# Recognizing cysteine-rich DPF motif domain-containing protein 1

A surface built from strands and loops poses two chemical problems at once. Its exposed backbone needs precisely aligned hydrogen-bond partners, while its hydrophobic side chains need cover that leaves nearby charges paired or solvated. This site on cysteine-rich DPF motif domain-containing protein 1 presents both problems to a 93-residue minibinder.

Target sequence: MDTSEGTVIGVFTCEQCDLSSPYTFYGQKPPNTRAIVLLEECYGMRDPFNPEREKFLVLGSKCCLCKKTVCVGTECSIFYTKRFCLPCVREHLEQFPEQIQMELAKKKTAKKM

Starting binder sequence: GKYRAEVEARKYKNMTIFTASIYDENGKEVASPSLATKEPLAEGQTVDFELEEDDDFVKVKMKLPGDSEYKLLYAEKKDGLLYIRATGSYYNQ

Predicted structure:
């Protein structure tokens, strides 16, 4: 029986869209899951609709460059070998593959703030 | 053997939670990853999805109708299991 799943560690807040939630786990291997081994350390909690111990809700992670916390939404971050927030991708755009450059250019509502 | 997926999006607090339920050819659920976004969800809105499978991977691509971008779930087949590797916008390079 998983006994650590209900302990809130802190509050995750996406610094791009302000998505916010308590989280109960941070890491690459969520507790009591056999089939989830993430490529990055993530903030997470139990899925509120499927509170079984094998299910896990990913909230977000840290940008590897600026260290800001970001959710996994397409307007906030991308994963390319590591997690990058969109502002950092734009700031270092030439260092990313052309596919990613084109995908960012296609975002017609590019957040202007 | 082919995998099947069911996907849904549901509103929870200030989040929309996307869930992909993945079943093997016998109808057994073998993985059910979830992710959260701030995307708005209209009443009665359904989730579009595509499932792509090769020898090593299962990819579940899901989005709300009208969106141009998919959220990608990237699962590796290993030892008879699916291992969730990446969520959200994922570029494998």
């Amino acid at each position: 029986m998983d006994t650590s799943e209900g302990t809130v560690i802190g509050v995750f807040t996406c610094e791009q869209c302000d998505l916010s939630s308590p989280y109960t786990f941070y890491g690459q291997k969520p507790p009591n899951t056999r089939a989830i081994v993430l490529l990055e350390e993530c903030y997470g909690m139990r899925d509120p609709f499927n509170p079984e111990r094998e299910k896990f809700l990913v909230l977000g992670s840290k940008c590897c460059l600026c260290k800001k916390t970001v959710c996994v939404g397409t307007e906030c971050s991308i994963f390319y070998t590591k997690r990058f927030c969109l502002p950092c991708v734009r700031e270092h755009l030439e260092q990313f593959p052309e596919q990613i450059q084109m995908e960012l250019a296609k975002k017609k509502t590019a957040k202007k703030m | 053997g082919k995998y099947r997926a069911e996907v849904e999006a549901r509103k929870y607090k200030n989040m929309t939670i996307f869930t992909a339920s993945i079943y093997d050819e016998n109808g057994k659920e073998v993985a059910s990853p979830s992710l959260a976004t701030k995307e708005p969800l209209a009443e009665g809105q359904t989730v579009d999805f595509e499932l792509e499978e090769d020898d090593d991977f299962v990819k579940v691509k899901m989005k709300l109708p009208g969106d141009s971008e998919y959220k990608l779930l990237y699962a590796e087949k290993k030892d008879g299991l699916l291992y969730i590797r990446a969520t959200g916008s994922y570029y494998n390079q």

At the outset, the binder's third strand pairs with the backbone of target Val58, its seventh strand runs along target Ala35 to Leu39, and its tail lies against target Ile78 to Tyr80. All structures and outcomes here are computed predictions, not measurements. Each design makes one or two swaps in the baseline, the best binder so far.

## Glu29Met and Leu35Asn

Binder Glu29, in a loop, forms a salt bridge with target Lys55, and Leu35, on the binder's third strand, rests against target Val72. With Glu29Met and Leu35Asn, the binder is predicted to bind far less avidly. No reliable bound arrangement emerges. The loss of a charge pair or of hydrophobic cover could be responsible, and the starting binder remains the baseline.

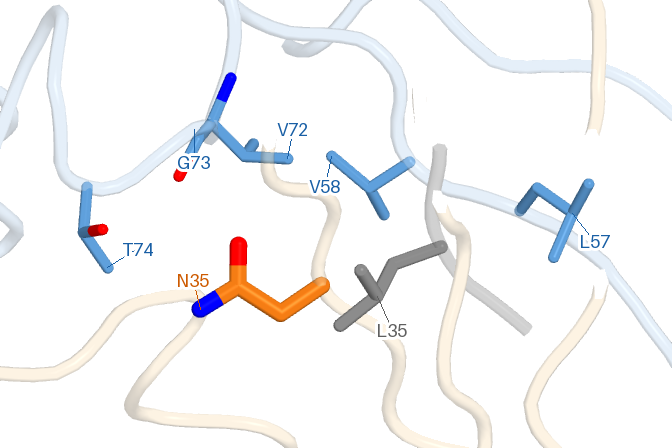
Leu35Asn is shown with the old side chain in gray, the new one in orange, and target Leu57, Val58, Val72, Gly73 and Thr74 in blue. Here and below, any dashes link polar atoms that lie close in one sampled model; the text counts only contacts that most of the models share.

## Leu35His and Ile84Val

Binder Leu35 touches target Val72, while Ile84, on the binder's seventh strand, contacts target Ile36 and shares a backbone hydrogen bond with target Ala35. The expected effect of Leu35His and Ile84Val on affinity is strongly detrimental.

The histidine still reaches Val72, but the valine only grazes target Val37 and Leu38, and binder Thr87 loses its backbone hydrogen bond to target Arg83. A loosened seventh strand is plausible, although histidine's polarity may also contribute.

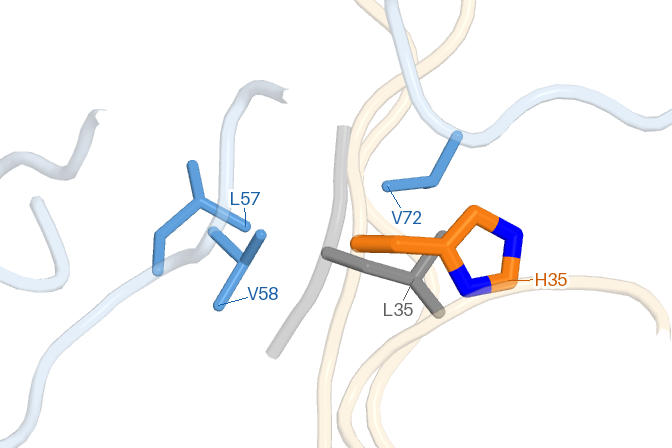
Leu35His appears beside target Leu57, Val58 and Val72.

## Glu29Ile

This swap replaces only binder Glu29, the partner of target Lys55. When Glu29Ile is modelled, the complex is greatly destabilized, and the binder cannot be placed with confidence. Position 29 therefore matters in its own right, perhaps because a hydrophobic side chain suits this loop and the nearby lysine less well than a carboxylate does.

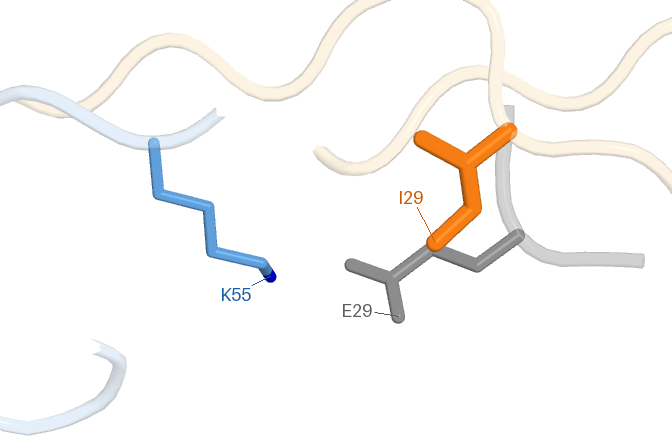
Glu29Ile is drawn with target Lys55.

## Leu35Asn and Arg85Tyr

Binder Leu35 covers target Val72. On the seventh strand, binder Arg85 hydrogen-bonds to the backbone of target Val37 and Leu39 and leans against the latter. In predicted binding, the Leu35Asn and Arg85Tyr pair falls far short of the baseline. Without a dependable structure, the cost of a polar amide at 35 cannot be distinguished from that of a bulky ring at 85.

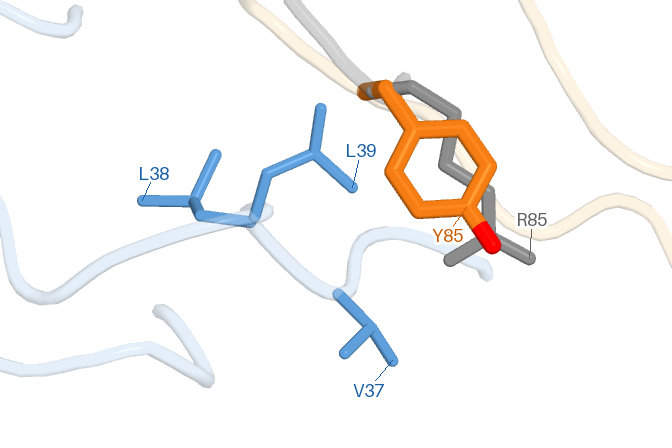
Arg85Tyr is shown alongside target Val37, Leu38 and Leu39.

## Glu69Ile and Tyr90Ile

Binder Glu69, on the sixth strand, hydrogen-bonds to target Thr74 and pairs with target Lys107, but also lies near the like charge of target Glu103. In the tail, binder Tyr90 touches target Leu39 and Phe79. Next to the baseline, the variant with isoleucine at both positions is predicted to bind about equally well.

Binder Ile69 contacts target Thr74 and Glu103, and binder Ile90 retains target Phe79. Relief of repulsion may offset the lost contacts. Neither swap is carried forward.

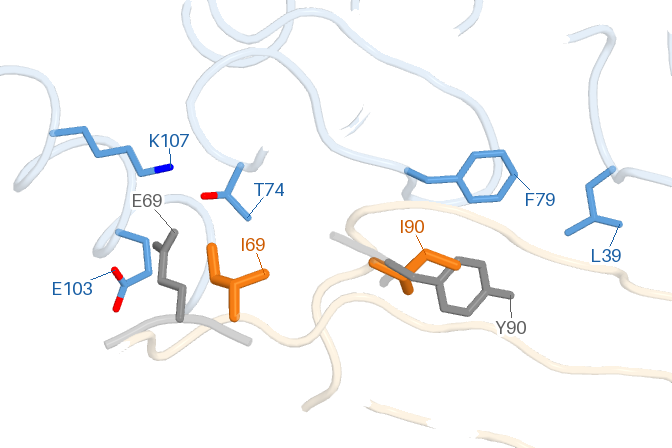
Glu69Ile and Tyr90Ile appear with target Leu39, Thr74, Phe79, Glu103 and Lys107.

## Ser34Ile

Binder Ser34, on the third strand, hydrogen-bonds to target Asp47, touches target Leu57 and pairs with the backbone of target Val58. For the Ser34Ile variant, computed affinity falls sharply.

Isoleucine contacts target Asp47, Lys55 and Leu57 but makes neither hydrogen bond. The backbone bonds from binder Ala36 to target Val58 and from binder Thr87 to target Arg83 also disappear. A branched hydrocarbon probably crowds the paired strands while depriving the aspartate of a donor.

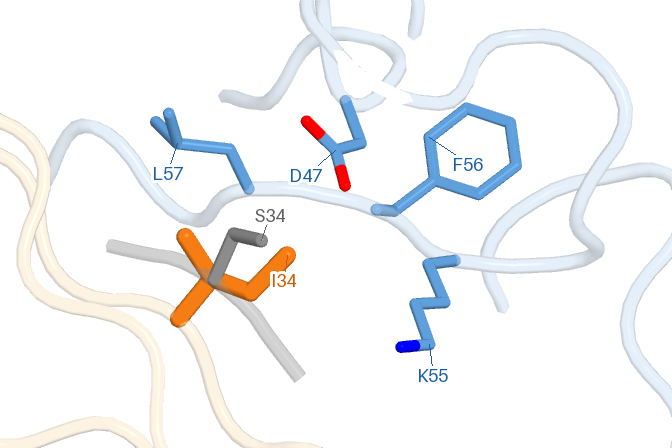
Ser34Ile is shown among target Asp47, Lys55, Phe56 and Leu57.

## Ser32Val and Tyr91Leu

Binder Ser32, on the third strand, touches target Lys55. In the tail, binder Tyr91 lies among target Ile78, Tyr80, Gln99, Ile100 and Glu103, with its backbone bonded to target Phe79. With Ser32Val and Tyr91Leu, the binder is expected to hold the target much less avidly. Its placement becomes uncertain. Leucine may fail to fill the tyrosine's space, though removing a hydroxyl beside Lys55 could also matter.

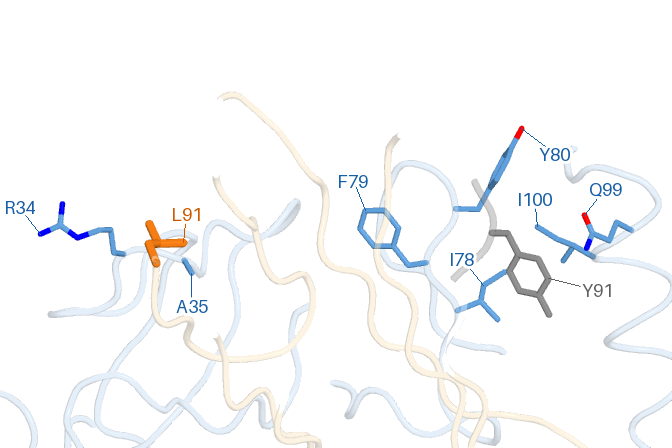
Tyr91Leu, laid onto the earlier design's pose, is shown with target residues including Ile78, Phe79, Tyr80, Gln99 and Ile100.

## Leu35Ile and Tyr83Pro

Binder Leu35 meets target Val72, and binder Tyr83, on the seventh strand, meets target Val37. The predicted effect of Leu35Ile and Tyr83Pro on affinity is detrimental.

Isoleucine preserves its contact, but proline finds no lasting partner. The binder shifts, losing interactions with target Cys17, Lys55 and Lys107. Proline restricts the backbone and lacks an amide hydrogen, so strand distortion is a reasonable inference, although the swaps are not tested separately.

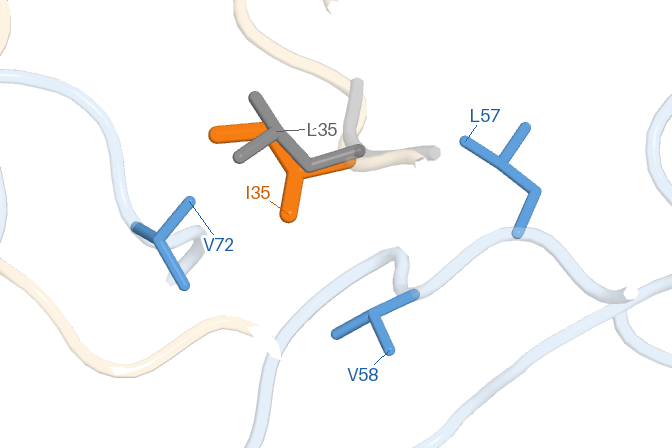
Leu35Ile is drawn beside target Leu57, Val58 and Val72.

## Tyr12Arg and Ala86Gly

Binder Tyr12, on the first strand, lies against target Pro48 and Phe49, while binder Ala86, on the seventh, just brushes target Leu39. When Tyr12Arg and Ala86Gly are modelled, the complex is markedly destabilized.

Arginine keeps both of tyrosine's neighbours, glycine has no persistent contact, and binder Ile84 gains target Leu38. These contacts hardly explain so large a loss. Poorer packing without the ring, or a more flexible strand, may contribute.

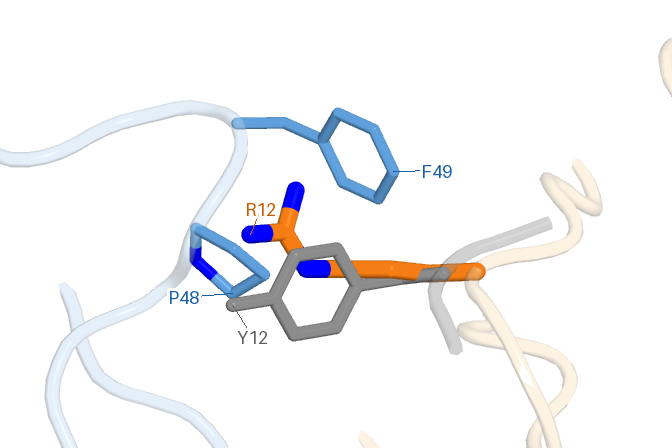
Tyr12Arg appears with target Pro48 and Phe49.

## Ser34Ala and Ile84Met

Binder Ser34 bonds to target Asp47 and Val58, and binder Ile84 engages target Ala35 and Ile36. Together, Ser34Ala and Ile84Met underperform the baseline by a wide margin in predicted binding.

Alanine keeps the backbone bond to Val58 but has no hydroxyl for Asp47. Methionine merely skims target Ala35 to Leu38, and binder Thr87 again releases target Arg83. Both strands seem to lose anchoring, in unknown proportion.

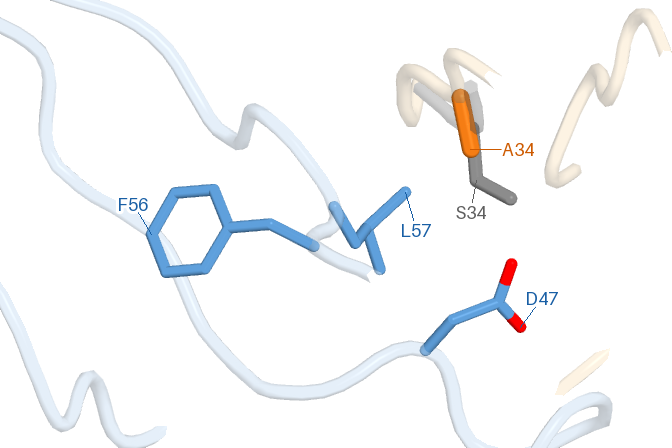
Ser34Ala is shown with target Asp47, Phe56 and Leu57.

## Arg10Glu and Thr37Val

Binder Arg10, on the first strand, rests on target Phe49, and binder Thr37, on the third, touches target Gly73. Compared with the baseline, the variant carrying Arg10Glu and Thr37Val is predicted to bind far worse. It yields no trustworthy complex to inspect. Aromatic faces generally favor cations over carboxylates, which may matter here, but threonine's missing hydroxyl cannot be excluded.

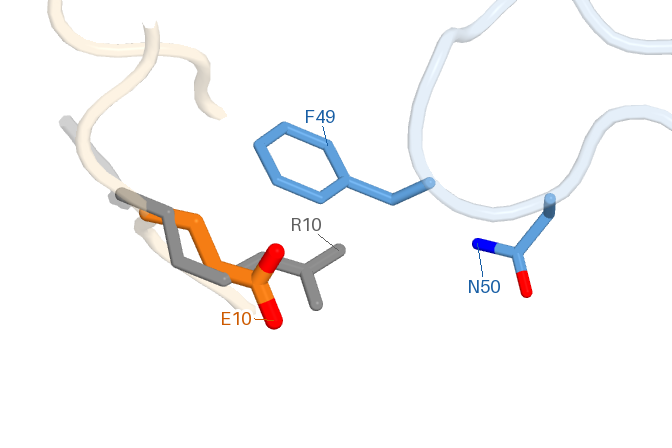
Arg10Glu is drawn near target Phe49 and Asn50.

## Lys71Gln and Arg85His

Binder Lys71, on the sixth strand, has no consistent target contact, whereas binder Arg85 engages target Val37 and Leu39. For the variant with Lys71Gln and Arg85His, predicted affinity rises, and both swaps enter the baseline.

Histidine keeps the bond to the Val37 backbone and the packing against Leu39, though not the backbone bond to Leu39. Glutamine remains unengaged. Elsewhere, binder Leu64 and Tyr70 gain contact with target Thr74, and Tyr70 bonds to the backbone of target Val72. Binder Glu69 loses both its attraction to target Lys107 and its repulsion from target Glu103. The benefit may come from this resettling, and neither swap alone can be credited.

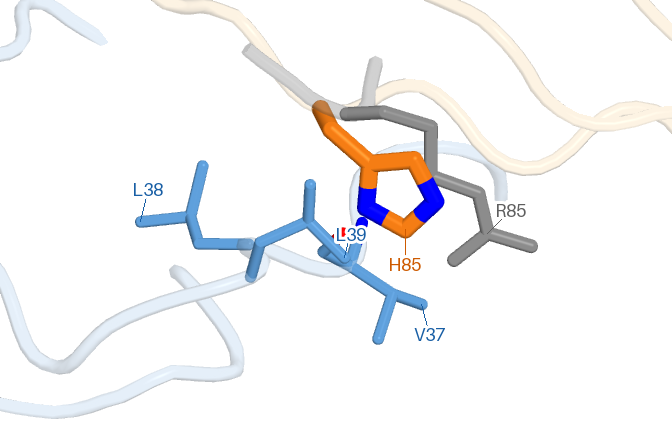
Arg85His appears alongside target Val37, Leu38 and Leu39.

## Val30Ile and Ala86Gly

In the new baseline, binder Val30, on the third strand, grazes target Ala35, and binder Ala86 lightly touches target Leu38 and Val58. With Val30Ile and Ala86Gly, the prediction is that the binder may well bind less avidly.

Isoleucine brushes target Glu54, glycine stays marginally near Val58, and binder Asp67 gains a salt bridge to target Lys107. The contacts offer no clear cause. Both designs containing Gly86 lose ground, consistent with glycine's low strand propensity, but neither isolates it.

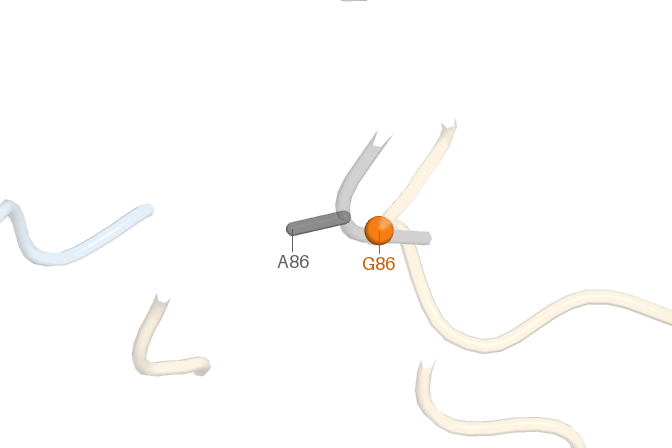
Ala86Gly is shown with no target residue close enough to be drawn.

## Glu29Asp and Leu35Arg

Binder Glu29 has no stable partner in this baseline, and binder Leu35 covers target Val58 and Val72. The computed effect of Glu29Asp and Leu35Arg on affinity is severely detrimental.

Aspartate pairs with target Lys55. Arginine touches Val72 and bonds to its backbone, but gives up Val58. Contacts with target Leu59 and Thr74 are also lost, and binder Glu39 approaches the like charge of target Glu75. The new polar bonds apparently cannot repay the disturbed packing.

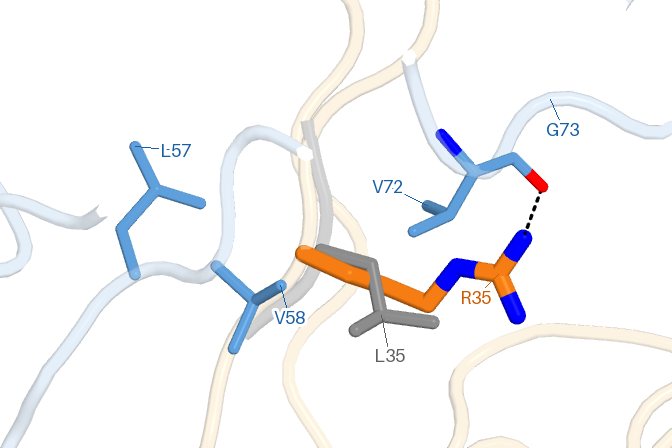
Leu35Arg is drawn with target Leu57, Val58, Val72 and Gly73.

## Ser89Val

In the tail, binder Ser89 touches target Ile78 and pairs with the backbone of target Phe79. When Ser89Val is modelled, the complex is destabilized. Valine retains both interactions and adds target Thr74, so the contacts leave the result unexplained. Its branched side chain may suit the loop's conformation less well.

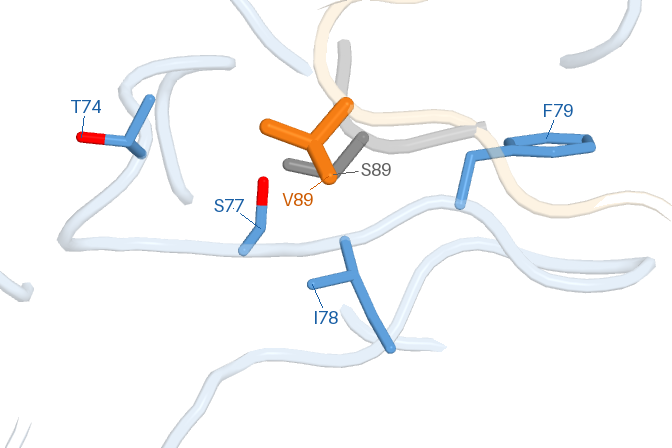
Ser89Val appears beside target Thr74, Ser77, Ile78 and Phe79.

## Ala86Arg and Tyr91Ala

Binder Ala86 is just within reach of target Leu38 and Val58, while binder Tyr91 lies against the target's helical Gln99, Ile100 and Glu103. The Ala86Arg and Tyr91Ala pair stands far below the baseline in predicted binding. No convincing bound position is found. Crowding by arginine and removal of the aromatic ring are both plausible causes.

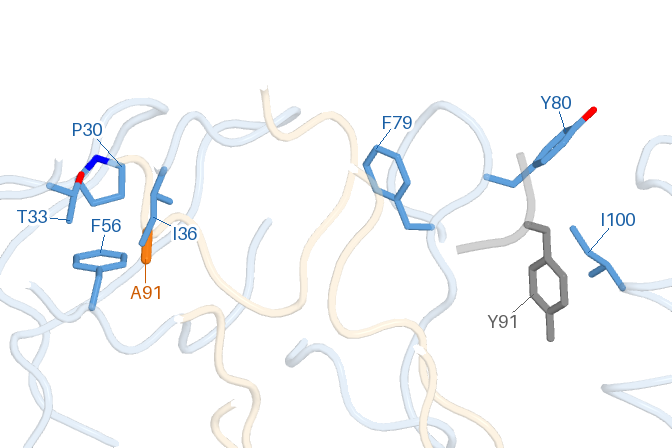
Tyr91Ala, laid onto the earlier design's pose, is shown with target residues including Ile36, Phe56, Phe79, Tyr80 and Ile100.

## Tyr70Gly and His85Arg

Binder Tyr70, on the sixth strand, bonds to the backbone of target Val72 and rests on target Thr74. Binder His85 engages target Val37 and Leu39. Beside the baseline, the variant with Tyr70Gly and His85Arg is expected to bind worse.

The restored arginine recovers its backbone bond to Leu39, while glycine scarcely reaches Thr74. Losing the tyrosine's contacts probably matters, although reversing the earlier swap at 85 may carry its own cost.

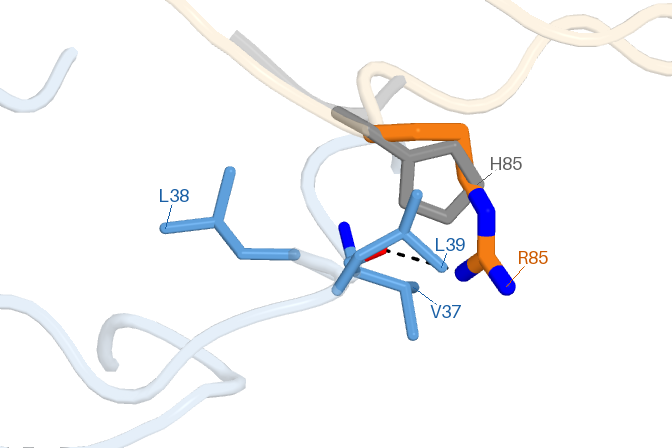
His85Arg is shown with target Val37, Leu38 and Leu39.

## Lys59Ala

Binder Lys59, on the fifth strand, makes no sustained contact with the target. For the Lys59Ala variant, predicted affinity drops steeply.

Alanine is equally detached, yet binder Ile84 loses its backbone bond to target Ala35, and binder Tyr90 leaves target Leu39 and Phe79. Binder Leu81 gains contact with Ala35. The effect appears indirect, with the lysine perhaps helping to position the seventh strand and tail.

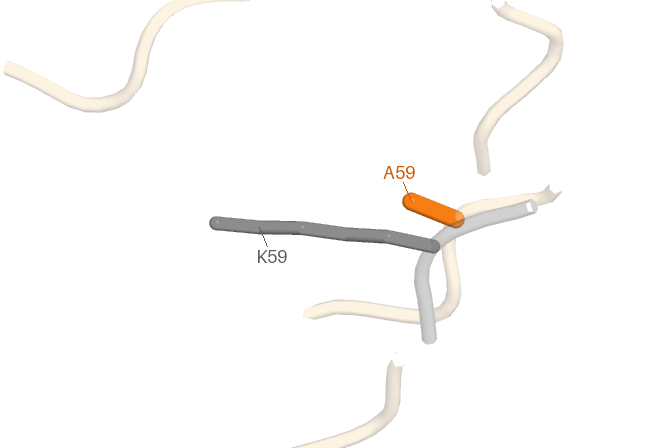
Lys59Ala is shown without target residues, none being near enough to draw.

## Pro33Val

Binder Pro33, on the third strand, sits against target Ile36. With Pro33Val, the binder may well bind more avidly, according to the prediction, and the swap is kept.

Valine touches the same isoleucine, so the likely advantage lies in the backbone. Valine favors an extended strand and supplies the amide hydrogen that proline lacks. In the resulting complex, neighbouring binder Ser34 pairs with the backbone of both target Phe56 and Val58.

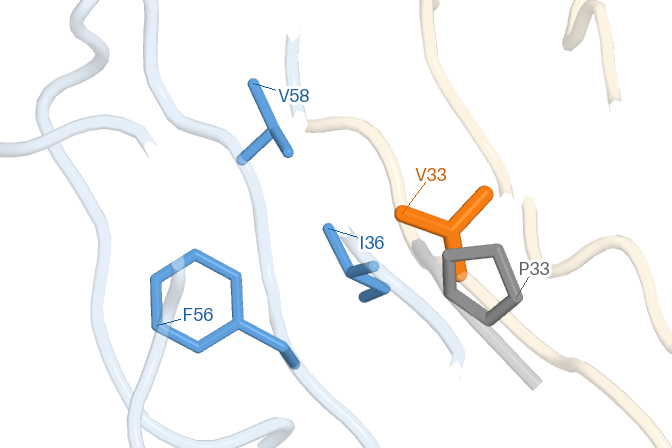
Pro33Val appears with target Ile36, Phe56 and Val58.

## Pro33Val, Lys71Gln and Arg85His together

The best design overall carries these three swaps and is predicted to bind far better than the starting binder, with a confidently modelled interface.

Final binder sequence: GKYRAEVEARKYKNMTIFTASIYDENGKEVASVSLATKEPLAEGQTVDFELEEDDDFVKVKMKLPGDSEYQLLYAEKKDGLLYIHATGSYYNQ

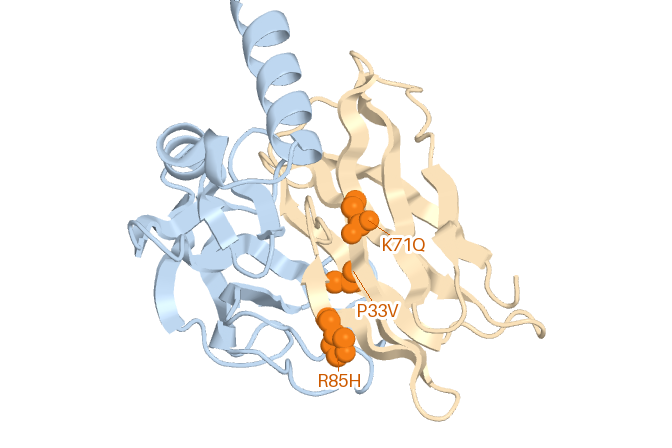
The whole final complex is shown with the target in pale blue, the binder in pale orange and the side chains that differ from the start as orange spheres.

## What this target asks of a binder

The predictions favor two well-formed binder strands that satisfy the target's backbone, one at target Phe56 and Val58 and the other along target Ala35 to Leu39. On the first of these, they favor valine over proline at 33, a small hydrogen-bond donor such as serine at 34 for target Asp47, and leucine at 35 over target Val58 and Val72. On the other, they favor isoleucine at 84 against target Ile36, histidine at 85 in company with binder Gln71, and alanine at 86. The preferences at 35 and 84 to 86 rest on paired swaps and are less certain.

Around this core, the favored binder keeps Arg10 and Tyr12 on target Phe49, an acidic residue at 29 near target Lys55, and Tyr70 against target Val72 to Thr74. Its tail keeps a small serine at 89 and an aromatic ring at 91, between the target's strand and helix. Binder positions 69 and 90 appear more tolerant, at least when changed together.

The predictions discourage hydrophobic replacements at binder positions 29 and 34 and, more tentatively, polar side chains at 35 and new glycines or prolines in the interface strands. They also caution against judging a swap by its direct contacts alone. Ser89Val adds a contact and Lys59Ala removes none of its own, yet both lower the expected affinity.